# Substitutions in a minibinder against a Hydrotalea DinB family protein

The target was a DinB family protein from Hydrotalea.

Target sequence: MSRPLVGDYPAYYENYIQLTGGSNNMHELVQNFSNSLQEFYTSLPVDKENFSYAPGKWTPKDILQHVIDTERIMVYRMLTFARSDNKSLPGFDEEWYAKRANAGNRTLKSLQDEWVALRASSNQFLMSLTEDMLSLSGTANNYKVTVNAMGFMLFGHLLHHKKVLQEKYLQ

Starting binder sequence: GVERLQRELRRFVARRAAQIDGDPDDPAEKRAVKRDVAAEYRELRRRLRRQGASPDEEAALRQSHRQATPGIDLL

Predicted complex (target, then binder):
Amino acid sequence: MSRPLVGDYPAYYENYIQLTGGSNNMHELVQNFSNSLQEFYTSLPVDKENFSYAPGKWTPKDILQHVIDTERIMVYRMLTFARSDNKSLPGFDEEWYAKRANAGNRTLKSLQDEWVALRASSNQFLMSLTEDMLSLSGTANNYKVTVNAMGFMLFGHLLHHKKVLQEKYLQ
Amino acid sequence: GVERLQRELRRFVARRAAQIDGDPDDPAEKRAVKRDVAAEYRELRRRLRRQGASPDEEAALRQSHRQATPGIDLL
Repeated sequence: MSRPLVGDYPAYYENYIQLTGGSNNMHELVQNFSNSLQEFYTSLPVDKENFSYAPGKWTPKDILQHVIDTERIMVYRMLTFARSDNKSLPGFDEEWYAKRANAGNRTLKSLQDEWVALRASSNQFLMSLTEDMLSLSGTANNYKVTVNAMGFMLFGHLLHHKKVLQEKYLQ
Repeated sequence: GVERLQRELRRFVARRAAQIDGDPDDPAEKRAVKRDVAAEYRELRRRLRRQGASPDEEAALRQSHRQATPGIDLL
């Protein structure tokens, strides 16, 4: 399966697809980004773990919790569509989830350990997807998306938040 | 034709979403993008109508607008 085509994902998430440039399929996504993303997210500095660059902005702990929550939800959507389950799946309120998670009361290490375990599990699932499964689509959060496109969006989301952390938090 | 306007809408949505200085899944960001996309859609629809578009062409552009941004998720 190649890179997602126009119509495989909402235009709103075009930037996530573009961030995955240089990877042409699901296997390349996993191979090209897994180690560098793990090195980045597991090396976040403890002395910045609660830093917010402006009032009301997330901290690195909040961001890490958010990428964990989002990955769980995206993998659930991919699983549902890959099993040809023809139901429309809801979205989730990211700000509400971040407020209810109370990530600030967790250690950065605890969050990193959860994320590492989640990433390993997700990669096994992603590597299991056949060409036929990747071509399947479903509706989540009022948009239509293919299984293949959602895998690219999952890595794009991680890459987006890495860029935000680098530019706004770790300078 | 309508296909050109659909491409213009797609590009506008992608460019507008790229301007988000935060999480594109934040409901406030989604609302702001939806508002701006609705305004762009209305302008493109006016242009399409001036070209003498058929009801099918107007429906196609309207469908592109409905699918352009994710919904706002409330729990």

All structures and effects on binding described here were predicted by computation, and none was measured.

Trial 1. K30N/A68V replaced a binder lysine that formed a salt bridge with target E94 and an alanine that grazed target P10, A11 and Y12. The predicted affinity of the variant, set against the starting design, came out behind, so the start remained the parent. No reliable binding arrangement emerged. Asparagine cannot form a salt bridge, but without a structure the cause remained uncertain.

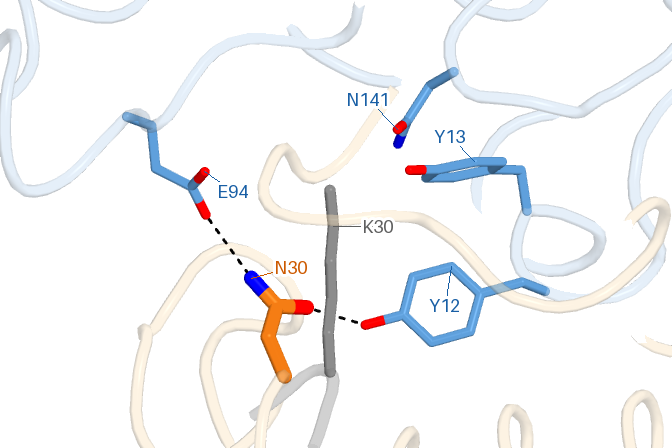
K30N beside target Y12, Y13, E94 and N141, with the old side chain gray, the new one orange and target residues blue. Here and below, any dashes link polar atoms that lie close in one sampled model; the text goes by what most predictions agree on, which may be fewer bonds.

Trial 2. P24Q/D73G/L74F altered a loop proline that contacted target Y12 and H160, an aspartate that skimmed target F92 and N141, and a leucine that brushed target D93. Grafting these substitutions onto the parent greatly improved its predicted grip, and the variant became the parent. The binder shifted position. Its Q24 hydrogen-bonded to target Y12, N15 and H160, G73 made a backbone hydrogen bond with target F92, and F74 packed against target Y13 and M153. Added polar bonds and a buried ring probably helped, though their shares could not be separated.

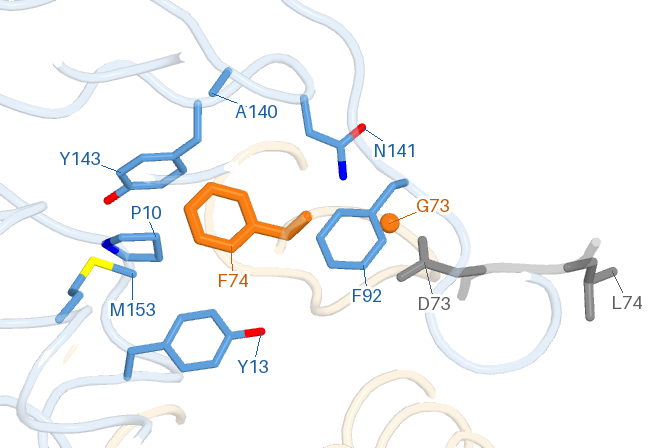
L74F and D73G near target Y13, F92, N141 and M153, with the old binder laid onto the new pose.

Trial 3. A14M/F74M changed a first-helix alanine resting on target E14 and the phenylalanine against target Y13 and M153. The variant was predicted to bind less strongly than the parent and was dropped. Binder M14 still touched only target E14, while the methionine at binder position 74 reached further, to target Y16, T70, F92 and H157. The wider contacts did not explain the loss; a rigid ring may have suited this hydrophobic site better than a flexible chain.

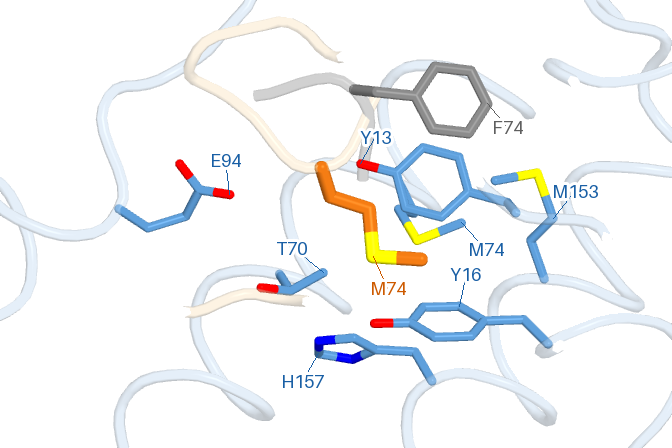
F74M among target Y13, Y16, M153 and H157, with the old binder laid onto the new pose.

Trial 4. K30F/G73N replaced the lysine that lay on target Y12 and paired with E94, and the glycine bonded to the backbone of target F92. The variant's computed affinity fell behind the parent's, and the parent stayed. Binder F30 kept the Y12 contact without the salt bridge, while N73 packed on target F92 and D93, its backbone now bonding to N141. Either the missing charge or the disturbed backbone could have been responsible.

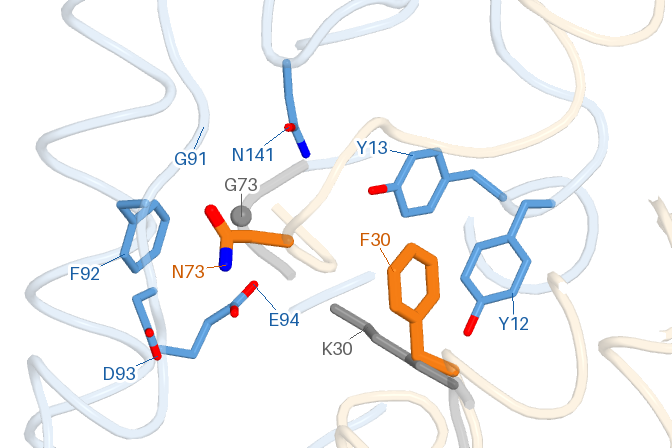
G73N and K30F with target Y12, F92, D93, E94 and N141.

Trial 5. Q24W/K30F/P70V changed the glutamine bonded to target Y12, N15 and H160, the lysine paired with target E94, and a proline resting on target Y12. Introducing all three left the modelled grip about the same, and the parent was retained. Binder W24 lay against target Y12, N15, Y16 and H160, and V70 against target N142 and Y143. This packing may have offset the lost hydrogen bonds and salt bridge, suggesting that the E94 pairing was not indispensable.

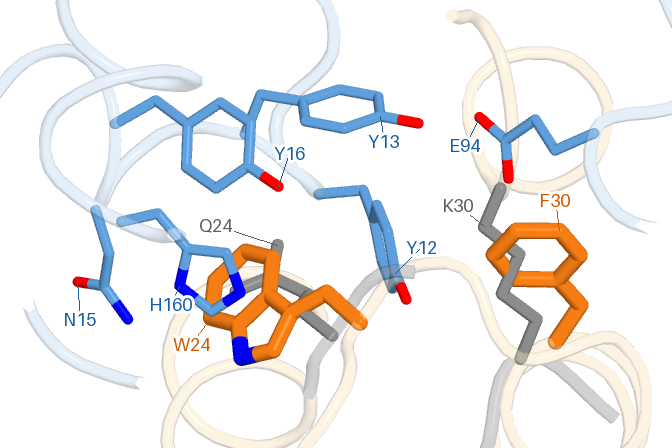
Q24W and K30F with target Y12, N15, Y16, E94 and H160.

Trial 6. Q24N/Q67E shortened the glutamine lying on target Y12 and Y16 and put a charge on another that skimmed target N142 and Y143. The variant was predicted to bind far less strongly than the parent and was discarded. Binder N24 touched only target H160, E67 made just glancing contacts, and binder D23 and D25 lost hydrogen bonds to target H160 and Y16, respectively. The loop's weakened hold was a plausible cause.

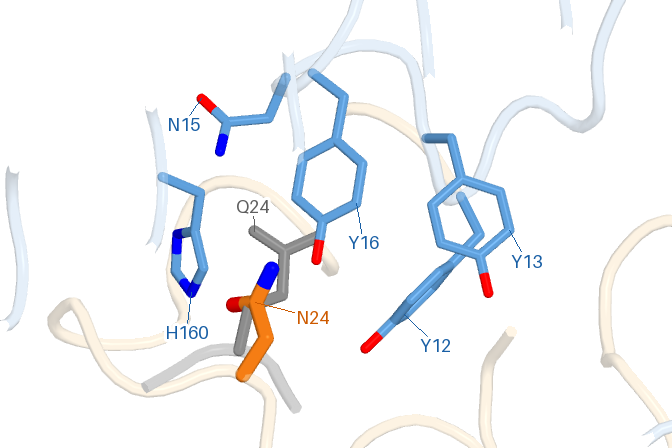
Q24N near target Y12, N15, Y16 and H160.

Trial 7. R10M/G73Y replaced an arginine packed on target V6 and the glycine bonded to target F92. In predicted affinity, this variant came out far behind the parent, which was kept. Binder M10 packed on target V6 and A11, but Y73 lost the backbone bond and merely brushed target F92, D93 and E94. A large ring probably hindered the close backbone approach that glycine allowed.

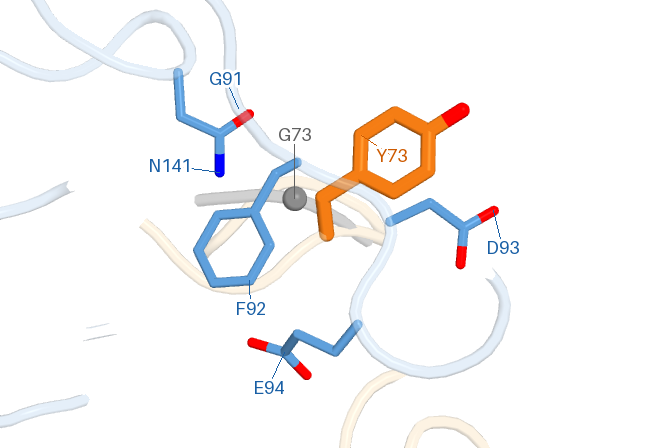
G73Y beside target F92, D93, E94 and N141.

Trial 8. P70D/L75G changed the proline on target Y12 and the terminal leucine, which packed on target Y13 and F92 and bonded through its backbone to R77. Grafting the pair onto the parent improved its computed grip, making this the new parent. Binder D70 hydrogen-bonded to target N141 and N142, whereas G75 made little contact. Binder I72 also gained contacts with target Y12 and Y13, and R31 a salt bridge with target E95. These additions apparently outweighed the leucine's lost packing.

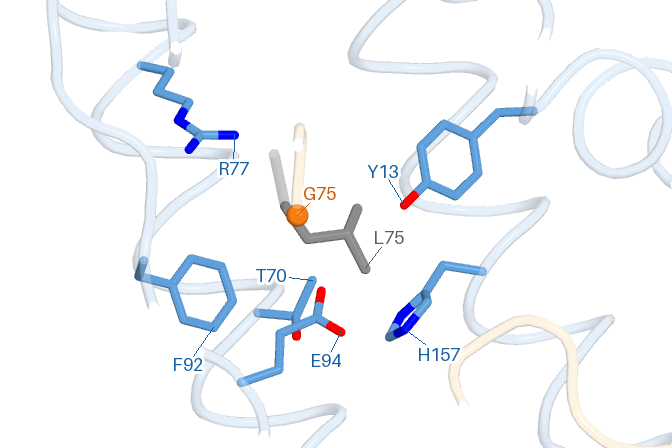
L75G near target Y13, R77, F92 and E94.

Trial 9. V13L/A17N/G22F enlarged two first-helix residues that packed on target Y12, the valine also touching A11, and a loop glycine near target H160, V164 and K168. Predicted binding was far weaker than the parent's, and the variant was set aside. Binder L13 kept its partners, N17 bonded to the backbone of target Y12, and F22 reached target Y53 and K168. However, binder I20 left target Y12 and I72 lost its bond to target Y13, so the added bulk may have displaced existing contacts.

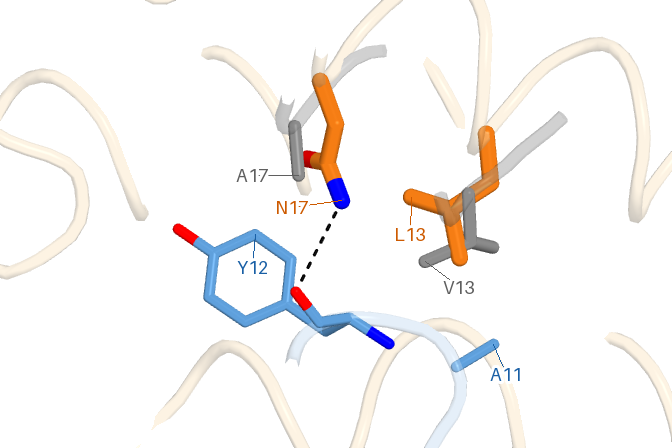
V13L and A17N against target A11 and Y12.

Trial 10. A14F/K30Y/I72Y put aromatic rings in place of the alanine on target E14, the lysine on target Y12 and E94, and the isoleucine contacting target Y12 and Y13. The variant's expected affinity trailed the parent's by a wide margin, so the parent stood. No trustworthy model of the complex resulted. Crowding around target Y12 was possible, but there were no contacts to confirm it.

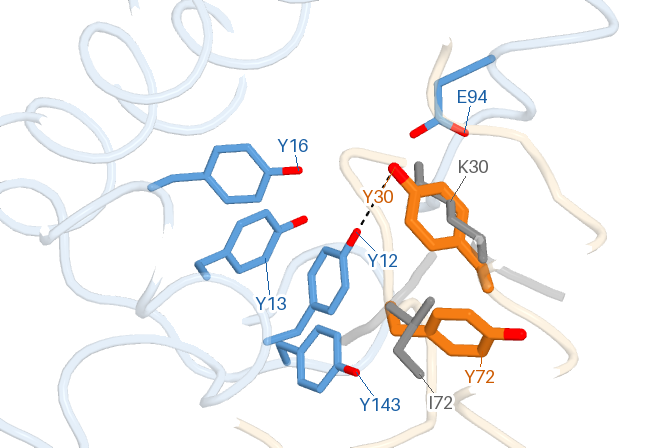
K30Y and I72Y with target Y12, Y13, E94 and Y143.

Trial 11. Q24T/D70H exchanged the glutamine contacting target Y12, N15 and Y16 and the aspartate bonded to target N141 and N142. Adding these substitutions left the predicted grip essentially unchanged, and the parent was kept. Binder T24 held on to target Y12 and hydrogen-bonded to Y16 and H160, while H70 retained the backbone bond to target N141 and the packing on N142. Both positions seemed to tolerate other polar residues when those anchoring contacts survived.

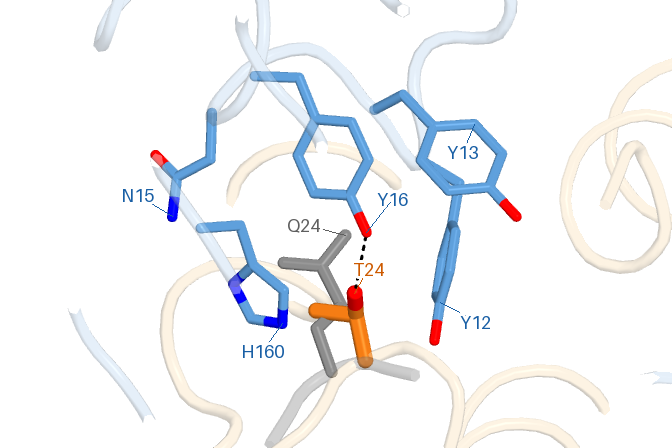
Q24T among target Y12, N15, Y16 and H160.

Trial 12. R10K/A17Q replaced the arginine packed on target V6 and A11 and the alanine on target Y12. The variant was modelled as binding less strongly than the parent and was not carried forward. Binder K10 only grazed target A11, while Q17 touched target Y12 and N15. Lysine preserved the charge but not the packing, which may have contributed, although the glutamine could also have been at fault.

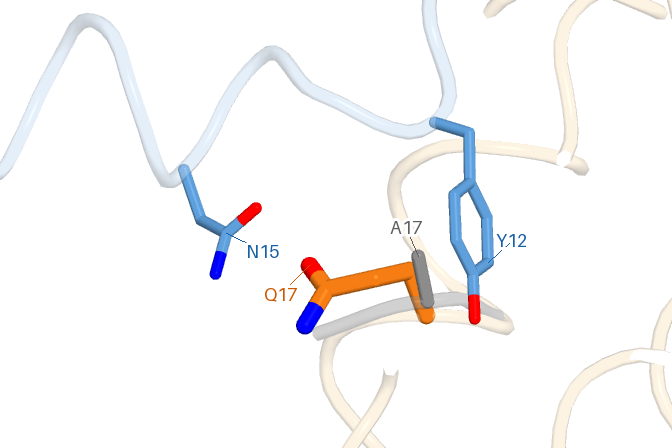
Q17, from the A17Q substitution, beside target Y12 and N15.

Trial 13. Q24F/G73S changed the glutamine bonded to target Y12 and N15 and the glycine whose backbone now bonded to target N141. The computed affinity came out far behind that of the parent, which remained. Binder F24 packed much as tryptophan had, but S73 lost the N141 bond, and binder D25 and R31 lost their links to target H157 and E95, respectively. Since a ring at position 24 had been tolerated in trial 5, the serine was the likelier culprit.

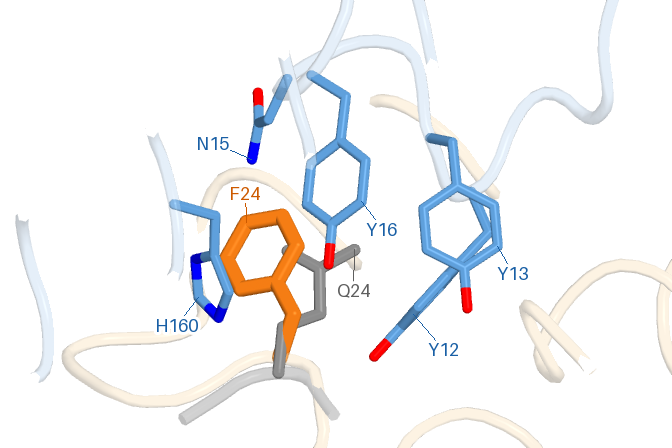
Q24F against target Y12, N15, Y16 and H160.

Trial 14. Q24K/G75L replaced the glutamine on target Y12, N15 and Y16 and restored leucine at the terminus, where glycine skimmed target Y13, R77, F92 and E94. Grafting these onto the parent tightened its predicted grip, and the variant became the parent. Binder K24 packed on target Y12, Y16 and H160, with backbone bonds to Y12 and H160. Binder L75 found a different seat from before, among target Y13, Y16, M74, M153 and H157. Filling this largely hydrophobic pocket probably helped, though neither substitution was tested alone.

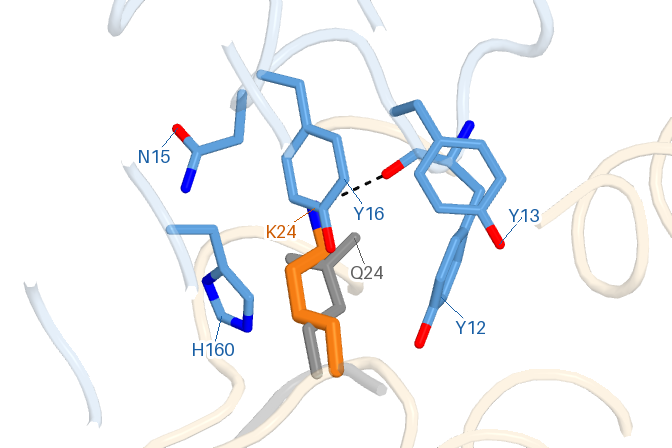
Q24K among target Y12, N15, Y16 and H160.

Trial 15. A17G/K24R/V33L altered three binder residues that all packed on target Y12, the lysine also contacting Y16 and H160. The variant was predicted to bind less strongly than the parent and was dropped. Binder L33 stayed on target Y12, but G17 scarcely reached it, K30 left it, and R24 touched only target Y16. The loss of packing around Y12 was the likely cause.

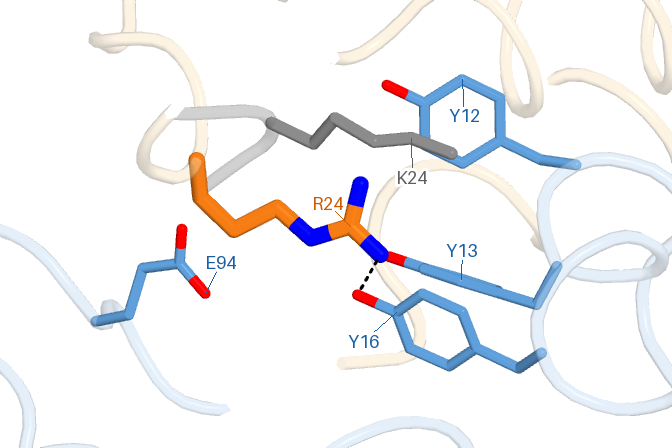
K24R near target Y12, Y13, Y16 and E94, with the old binder laid onto the new pose.

Trial 16. I20F/L75I changed a loop isoleucine on target Y12 and the terminal leucine in its pocket. The variant's predicted affinity came out behind the parent's, and the parent was retained. Binder F20 made no stable target contact, while I75 kept target Y13, Y16 and M153 but lost M74 and H157. Both side chains seemed to fit less well despite remaining hydrophobic.

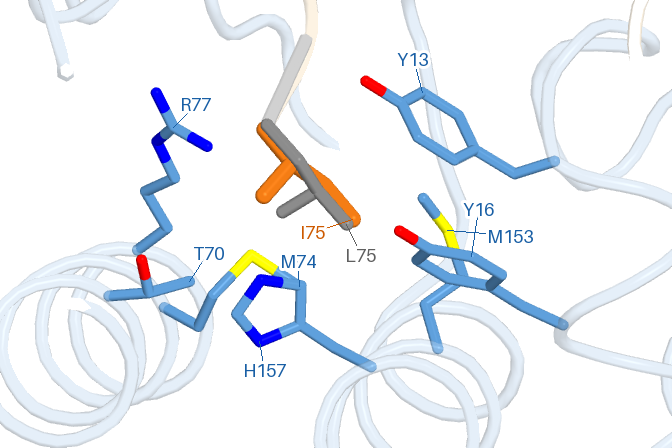
L75I among target Y13, Y16, M74, M153 and H157.

The best design was the trial 14 variant, which differed from the start by P24K/P70D/D73G/L74F. It was predicted to bind far more strongly than the start, and its interface was modelled with confidence.

Final binder sequence: GVERLQRELRRFVARRAAQIDGDKDDPAEKRAVKRDVAAEYRELRRRLRRQGASPDEEAALRQSHRQATDGIGFL

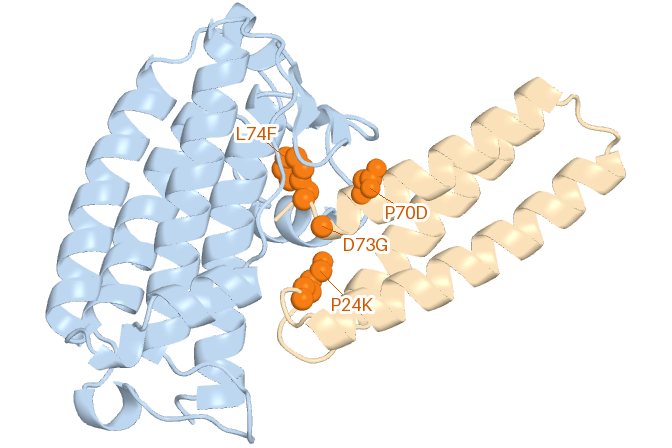
The whole final complex, with the target pale blue, the binder pale orange and the side chains that differ from the start as orange spheres.

Because substitutions always came in groups, the preferences at individual positions were inferences. The predictions favored a binder that surrounded target Y12 with V13, A17, I20, K24, K30, V33 and I72. They also favored a hydrophobic tail, with binder F74 against target P10, M74, A140, V145, M150 and M153, and L75 in the adjoining pocket by target Y13, Y16 and H157. Just before that tail, they preferred glycine at binder position 73 and aspartate or histidine at 70, both positions bonding to target N141 through the backbone.

Binder position 24 accepted lysine, glutamine, threonine or tryptophan, each of which kept a backbone bond to target Y12. Nearby, binder D25 hydrogen-bonded to target H66, H157 and H161, while D21, D26 and K30 formed salt bridges with target K168, K57 and E94, respectively. The predictions disfavored variants that gave binder position 73 a side chain, enlarged A14, replaced R10 or A17, or pulled the loop at position 24 away from target Y12.